Side-chain replacements in a minibinder against phage regulatory protein CII

The target is phage regulatory protein CII (CP76) from Xanthomonadaceae: MNIKDAAHKTVHDYPGGSVSLAPRLGMSAAILRNKVNPNNTTHHLTLAETSELLGVTDDHRILHALAAEHGYTLQRSEAPASGSLIQGMLAAAAGQGDLAHIIAEAMADGRITPNEVSAIEKACTALQHVLAHVASHAATAARQGAP

The starting design is a 68-residue minibinder: MSKLAQSILQNAFIFQDLAKLFAKEFPGPEGELLTKLANASVENSIKSAAKVAKAEEKMKEEEEKKKQ

In silico complex, binder last:
Amino acid sequence: MNIKDAAHKTVHDYPGGSVSLAPRLGMSAAILRNKVNPNNTTHHLTLAETSELLGVTDDHRILHALAAEHGYTLQRSEAPASGSLIQGMLAAAAGQGDLAHIIAEAMADGRITPNEVSAIEKACTALQHVLAHVASHAATAARQGAP
Amino acid sequence: MSKLAQSILQNAFIFQDLAKLFAKEFPGPEGELLTKLANASVENSIKSAAKVAKAEEKMKEEEEKKKQ
């Protein structure tokens, strides 16, 4: 599906079509239909209008079509819908505390068994996954100006 | 340094990068808390890596003595 077809289908598939969608974009239905008509050579969506259209419809076909034209595939970011950055960082700090506790228990007799090495490795890997999640969340929050 | 100790130390570097990010991007009270949590976790991660490295070195010395 090319970008022009994706834009046309996004508007057409929106509940109520261009009549319902166009006021949310600040334009007339006739103008919106012209802008997404694949055969129209004088009317086009701007990048700002396209970004607004994606947000209002929550339909990302235009975005995927653009990426595919350039040899890319898209994956939605895993940023949490409801978690705070402070909650994520507390989970990471708790994970490091758990790892430190496992190490202290393993080393109580001055030795580390193969099973204890495996447990430490697993806890270290689990912490790395938590940290990756926190880093992704922090990057998103920094762009939005709020933790 | 062992692979295990290196993995733990890598977590310290990640916490350090997060502390720098938080201090740069979030200057208010919430950012200060995030920075403090990250910095405390850096210190804890370094201590944990050092403990593992020391324990592994001690075990290697004991194995060498058994082979003598």

The site is a largely helical, nonpolar surface. The binder's first helix lies along target residues I120, L127, L131 and V134, while its second runs from target I86 and M89, past the polar Q96, to M107 and I112. All target residues named here are numbered above 80, and lower numbers belong to the binder.

The structures and binding effects described are all computed predictions, not measurements. Each variant is made from, and compared with, the best design so far, called the parent.

1. True or false: F22Y+M59K weakens the binder's predicted hold on the target. True, modelled binding is weaker, and the parent stays. In the first helix, F22 rests against target L85, I86 and M89, whereas the more polar tyrosine keeps only the first two. In the second helix, M59 lies against target R111 and I112, but lysine merely grazes P114. Lost nonpolar packing and a positive charge near R111 may both contribute.

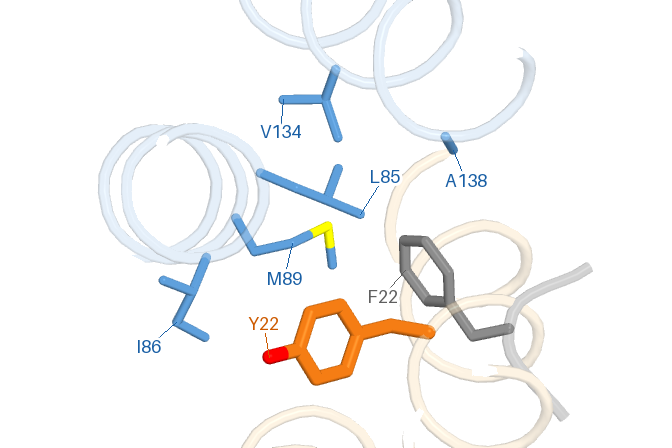
F22Y beside target L85, I86 and M89, with the old side chain gray, the new one orange and target residues blue. These views use one predicted model apiece and draw its polar contacts as dashes; a bond that most other predictions lack is treated as absent in the text.

2. Is F26E+G31A tolerated without loss of predicted affinity? Yes, computed affinity even improves, and this variant becomes the parent. Loop residue F26 gives up target L85, A141, A142 and P147, leaving a glutamate that just brushes S82. Position 31 has no lasting target contact either way, though alanine may steady the second helix better than glycine. Elsewhere, binder L4, S7 and I8 gain packing against target V117, C124 and I103, respectively. Neither replacement can be credited alone.

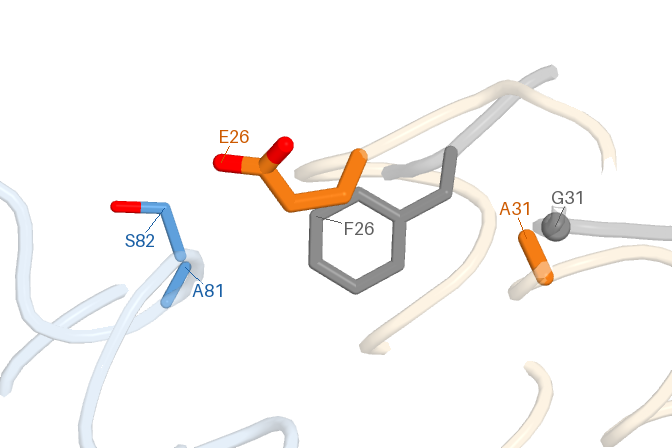
F26E+G31A with target A81 and S82, the old binder laid onto the new pose.

3. Is A19W+M59L predicted to be better, worse or a tie? Far worse, so neither replacement is kept. In the parent, A19 of the first helix lightly touches target M89, and M59 sits against I112, T113, P114 and V117. The variant has no reliable placement on the target, so its contacts are unknown. One possibility is that tryptophan is too bulky for the space alanine occupies.

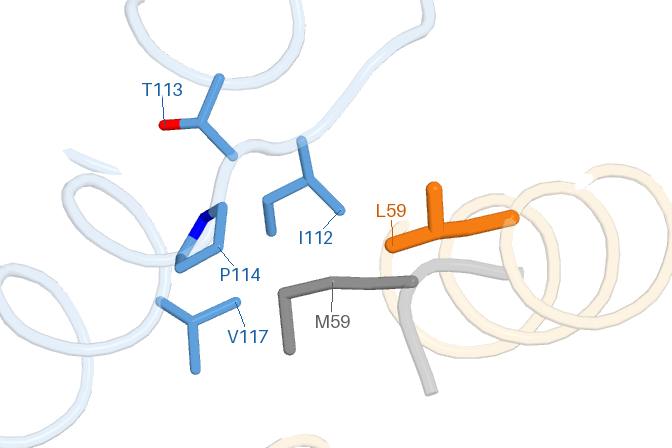
M59L with target I112, T113, P114 and V117.

4. Does L37I+M59L bring a predicted gain in affinity? No, computed affinity is about the same, and the parent stays. Position 37 in the second helix only skims target A93 with either side chain. L59 retains target I112 and P114 while giving up T113 and V117. Leucine thus seems an adequate nonpolar substitute here, which points to A19W as the likelier problem in variant 3.

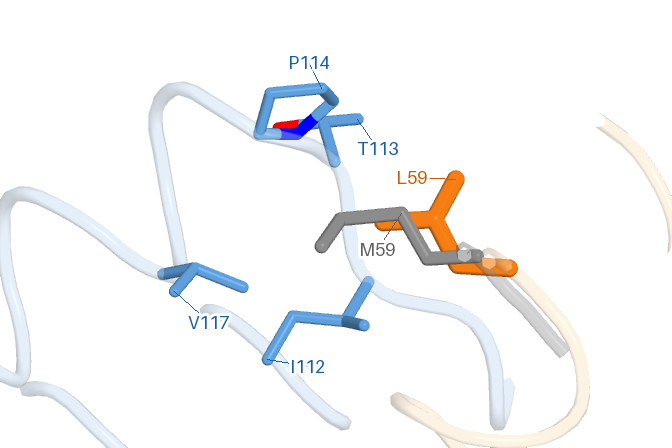
M59L beside target I112, T113, P114 and V117.

5. If the binder carried L18H+A55K, would its predicted binding get stronger? No, it is expected to weaken greatly, and both are dropped. L18 in the first helix nestles among target M89, L131, V134 and A135, and A55 in the second meets M107 and I112. The variant cannot be positioned with confidence. A polar ring and a long, charged chain plausibly suit these greasy patches poorly, but their effects cannot be separated.

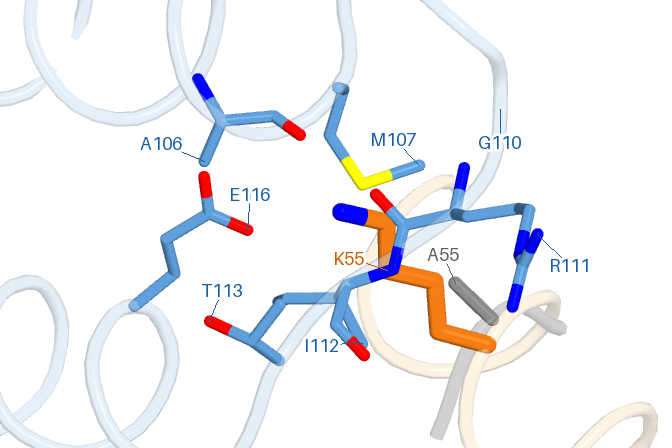
A55K near target M107 and I112, the variant laid onto the earlier design's pose.

6. Should L34I+N44L be a priority when choosing binders to make? No, predicted binding falls, and the parent is retained. Both positions lie in the second helix. Isoleucine at 34 keeps target M89 and adds I86, while position 44 barely reaches A100 as either asparagine or leucine. These contacts do not explain the decline.

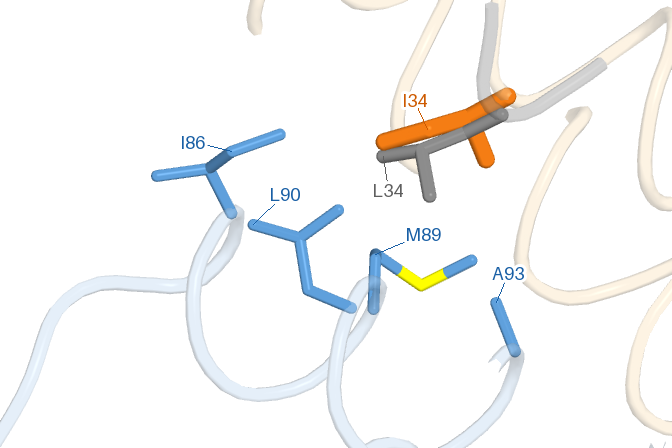
L34I with target I86, M89, L90 and A93.

7. True or false: S7H+I8M gives a weaker binder in the predictions. True, and by a wide margin, so the parent stays. These neighbors in the first helix lie against the target, S7 on C124 and I8 on I103. No dependable bound arrangement emerges for the variant. A rigid histidine ring may fit badly, or methionine may lose the compact packing of isoleucine, but neither idea is tested alone.

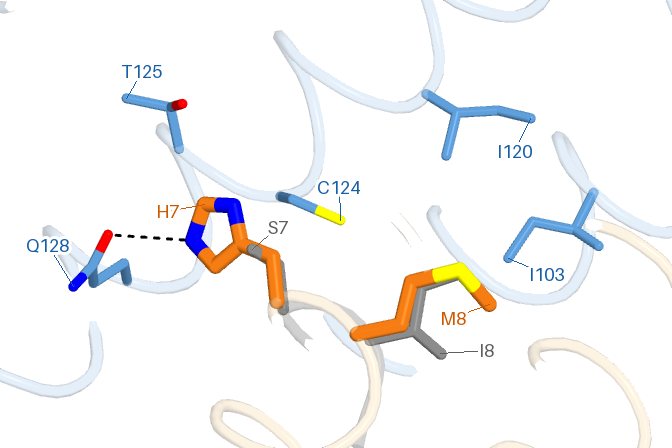
S7H+I8M with target I103, I120, C124 and Q128.

8. Can the binder take N11W+E30L without losing predicted affinity? No, the computed loss is large, and the pair is discarded. N11 in the first helix makes hydrogen bonds involving backbone atoms with target Q96 and C124, and touches L127 and L131. E30 in the second helix leans on target I86. The variant's placement is too uncertain to read contacts from, but tryptophan could well crowd the space where the small amide fits.

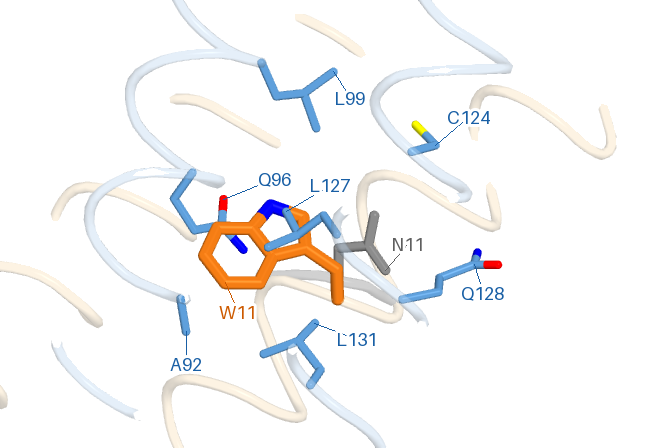
N11W among target Q96, C124, L127 and L131, the variant laid onto the earlier design's pose.

9. Which tag fits the prediction for L21A+E30F: better, worse or tie? Worse, leaving the parent in place. Position 21 in the first helix has no persistent target contact before or after. Phenylalanine at 30 keeps target I86 and adds L90, so the contacts offer no clear reason for the loss. Extra nonpolar contact does not guarantee a better design.

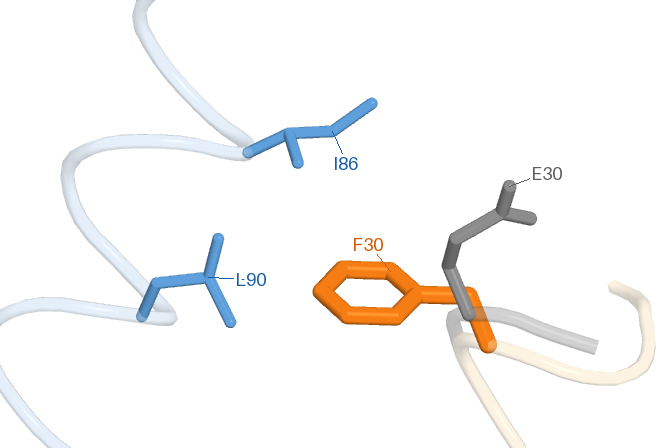
E30F beside target I86 and L90.

10. Is E26Y+I46R expected to raise affinity? No, it reduces predicted affinity and is not carried forward. Where loop residue E26 hardly meets target S82, tyrosine lies against L85, A146 and P147 and hydrogen-bonds to the A146 backbone. Position 46 in the second helix makes no steady target contact in either form. Binder F22 loses target M89, which may offset the loop's gains, though an indirect cost from arginine is also possible.

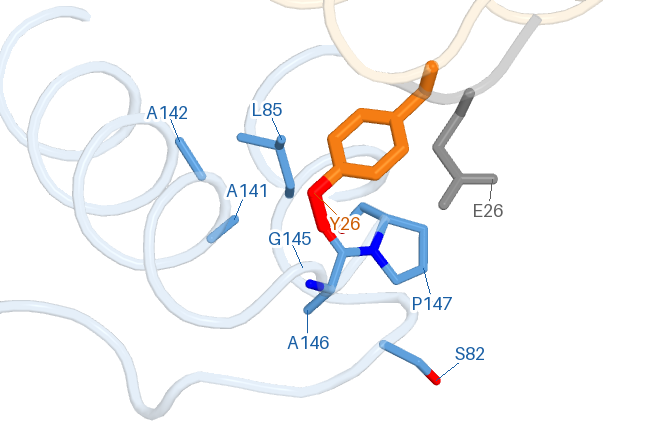
E26Y with target S82, L85, A146 and P147.

11. With F22Y+E26Y, would modelled binding get stronger? No, it is predicted to stay about the same, and the parent is unchanged. Y22 holds target L85 and I86 but loses M89, and position 26 trades a faint touch on S82 for one on L85. Binder S41 gains contact with target Q96, and binder E62 forms a salt bridge with R111, perhaps compensating. The tie casts some suspicion on M59K in variant 1 and I46R in variant 10.

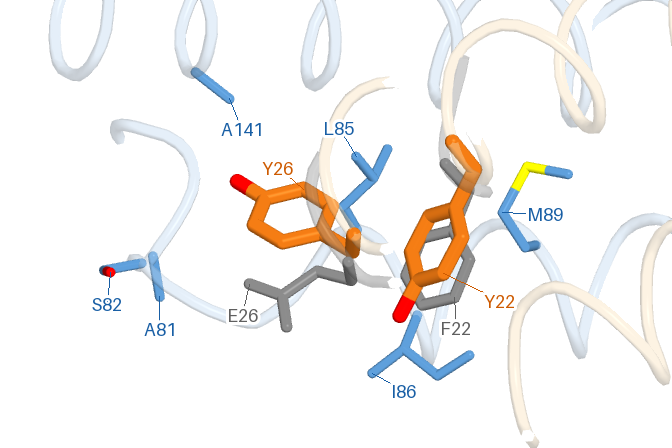
F22Y+E26Y with target S82, L85, I86 and M89.

12. Does L18E+E56K deserve priority among binders to make? No, computed binding falls, so neither is kept. E18 retains leucine's neighbors, target M89, L131, V134 and A135, and adds a hydrogen bond to the A135 backbone. Burying a charge in that nonpolar patch probably costs more than the bond repays. In the second helix, K56 keeps a marginal contact with target I112 but not V117. Binder L4 also loses V117 and M59 loses I112, so either replacement may contribute.

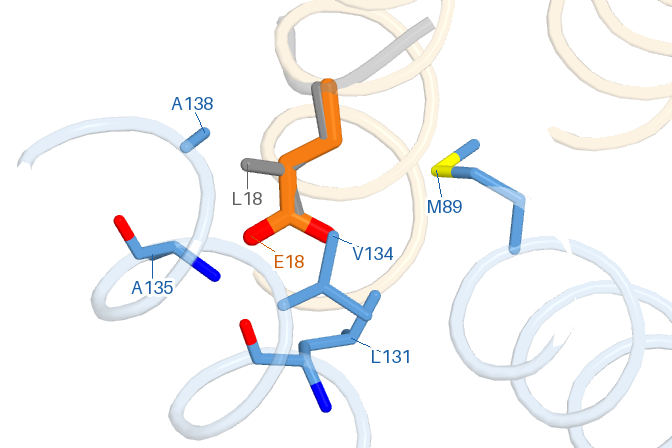
L18E among target M89, L131, V134 and A135.

13. True or false: F22Y+E26F weakens predicted binding. False; modelled binding barely shifts, and the parent stays. Y22 again keeps target L85 and I86 without M89, while the restored F26 settles against L85 in place of glutamate's slight contact with S82. Since phenylalanine returns without evident cost, G31A may matter in variant 2, although the accompanying F22Y clouds that inference.

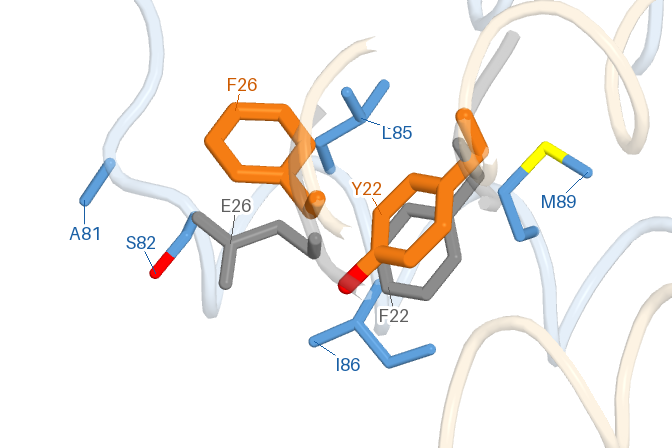
F22Y+E26F with target S82, L85, I86 and M89.

14. Is E26K+L34F tolerated without a drop in computed affinity? Yes, predicted affinity is essentially unchanged, though the parent is retained. K26 rests against target S82, which glutamate only brushes, and the larger F34 reaches L90 as well as M89. The loop appears to accept a reversed charge, and position 34 seems to have room for a ring.

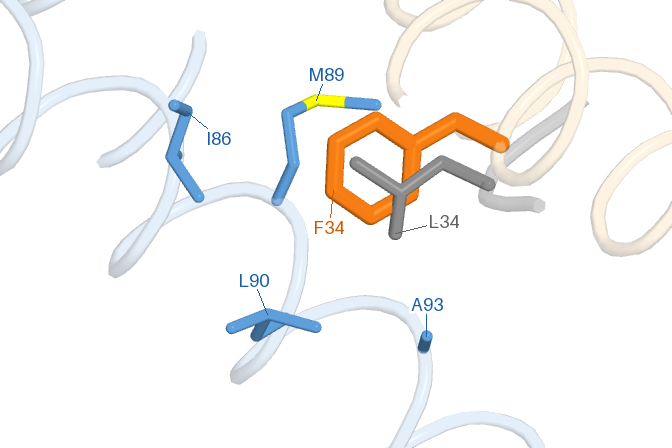
L34F beside target I86, M89, L90 and A93.

15. Better, worse or tie: what is the prediction for S7R+E56V? Better, and this variant becomes the parent. Arginine preserves serine's contact with target C124 and adds hydrogen bonds to T125, Q128 and the backbone of E121. Its long, flexible chain carries hydrogen-bond donors to polar groups that serine does not reach. V56, like glutamate, only grazes target I112 and V117. Binder S41 also gains Q96, and E62 pairs with R111. The contacts suggest S7R as the main contributor, but no variant isolates it.

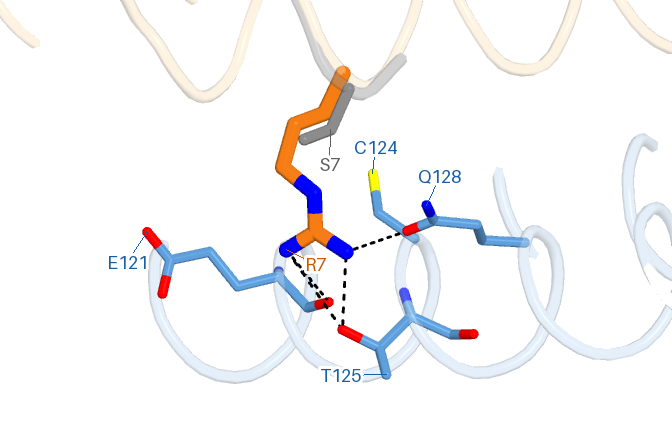
S7R with target E121, C124, T125 and Q128.

16. Does E25L+S41T give a gain in modelled affinity? No, predicted affinity drops sharply, and the parent stays. E25, at the end of the first helix, has no stable target contact, whereas leucine engages A141 and A142. T41 in the second helix keeps serine's contact with target Q96. The whole binder shifts, separating R7 from target C124 and I8 from I103, and breaking the backbone hydrogen bond between N11 and Q96. The new packing may come at the expense of the first helix's fit.

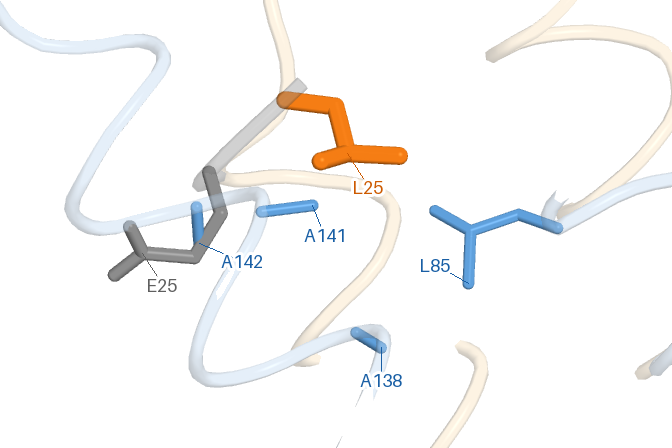
E25L with target L85, A138, A141 and A142, the old binder laid onto the new pose.

17. If the binder carried I14T+F22V, would it be expected to bind more strongly? No, predicted binding stays about level, so the pair is not adopted. Both smaller side chains in the first helix keep their partners: target L131 for T14, and L85, I86 and M89 for V22. Binder E26 gains target I86, while S48 loses I103. An aromatic ring at 22 appears dispensable when the same nonpolar patch stays covered.

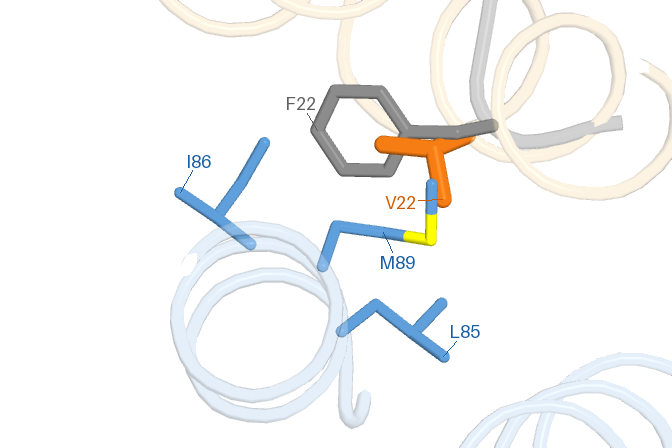
F22V beside target L85, I86 and M89.

The best design overall is variant 15, which carries S7R+F26E+G31A+E56V and is predicted to bind far better than the start, with a confidently modelled interface: MSKLAQRILQNAFIFQDLAKLFAKEEPGPEAELLTKLANASVENSIKSAAKVAKAVEKMKEEEEKKKQ

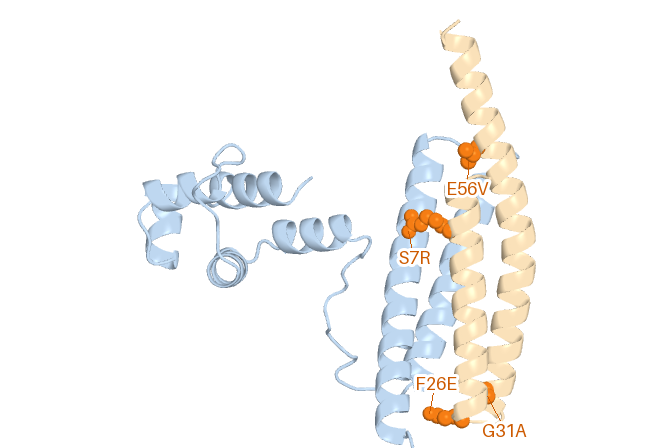
The whole final complex, with the target pale blue, the binder pale orange and side chains that differ from the start as orange spheres.

The predictions favor a binder that lays nonpolar side chains along this target's helices. In the first helix, L4 and I8 cover target I103, V117 and I120, while F15, L18 and F22 cover the patch around L85, M89 and L131. In the second, V52, A55 and M59 meet the region around target M107 and I112, where leucine also seems to serve at 59. Polar groups are favored where they have partners: arginine at 7 for target E121, T125 and Q128, asparagine at 11 between Q96 and C124, and glutamate at 62 opposite R111. A31 and V56 belong to favored pairs, though their own contributions are unresolved. Positions 14, 22 and 26 appear to allow some variety.

Because the replacements come in pairs, the warnings are inferences. The predictions argue against bulky rings at 11 and 19, polar or charged side chains at 18, and lysine at 55 or 59. They also disfavor S7H+I8M and E25L+S41T, and they show no reward for added nonpolar contact around the loop. Above all, they favor keeping the first helix seated, with both its packing and its hydrogen bonds intact.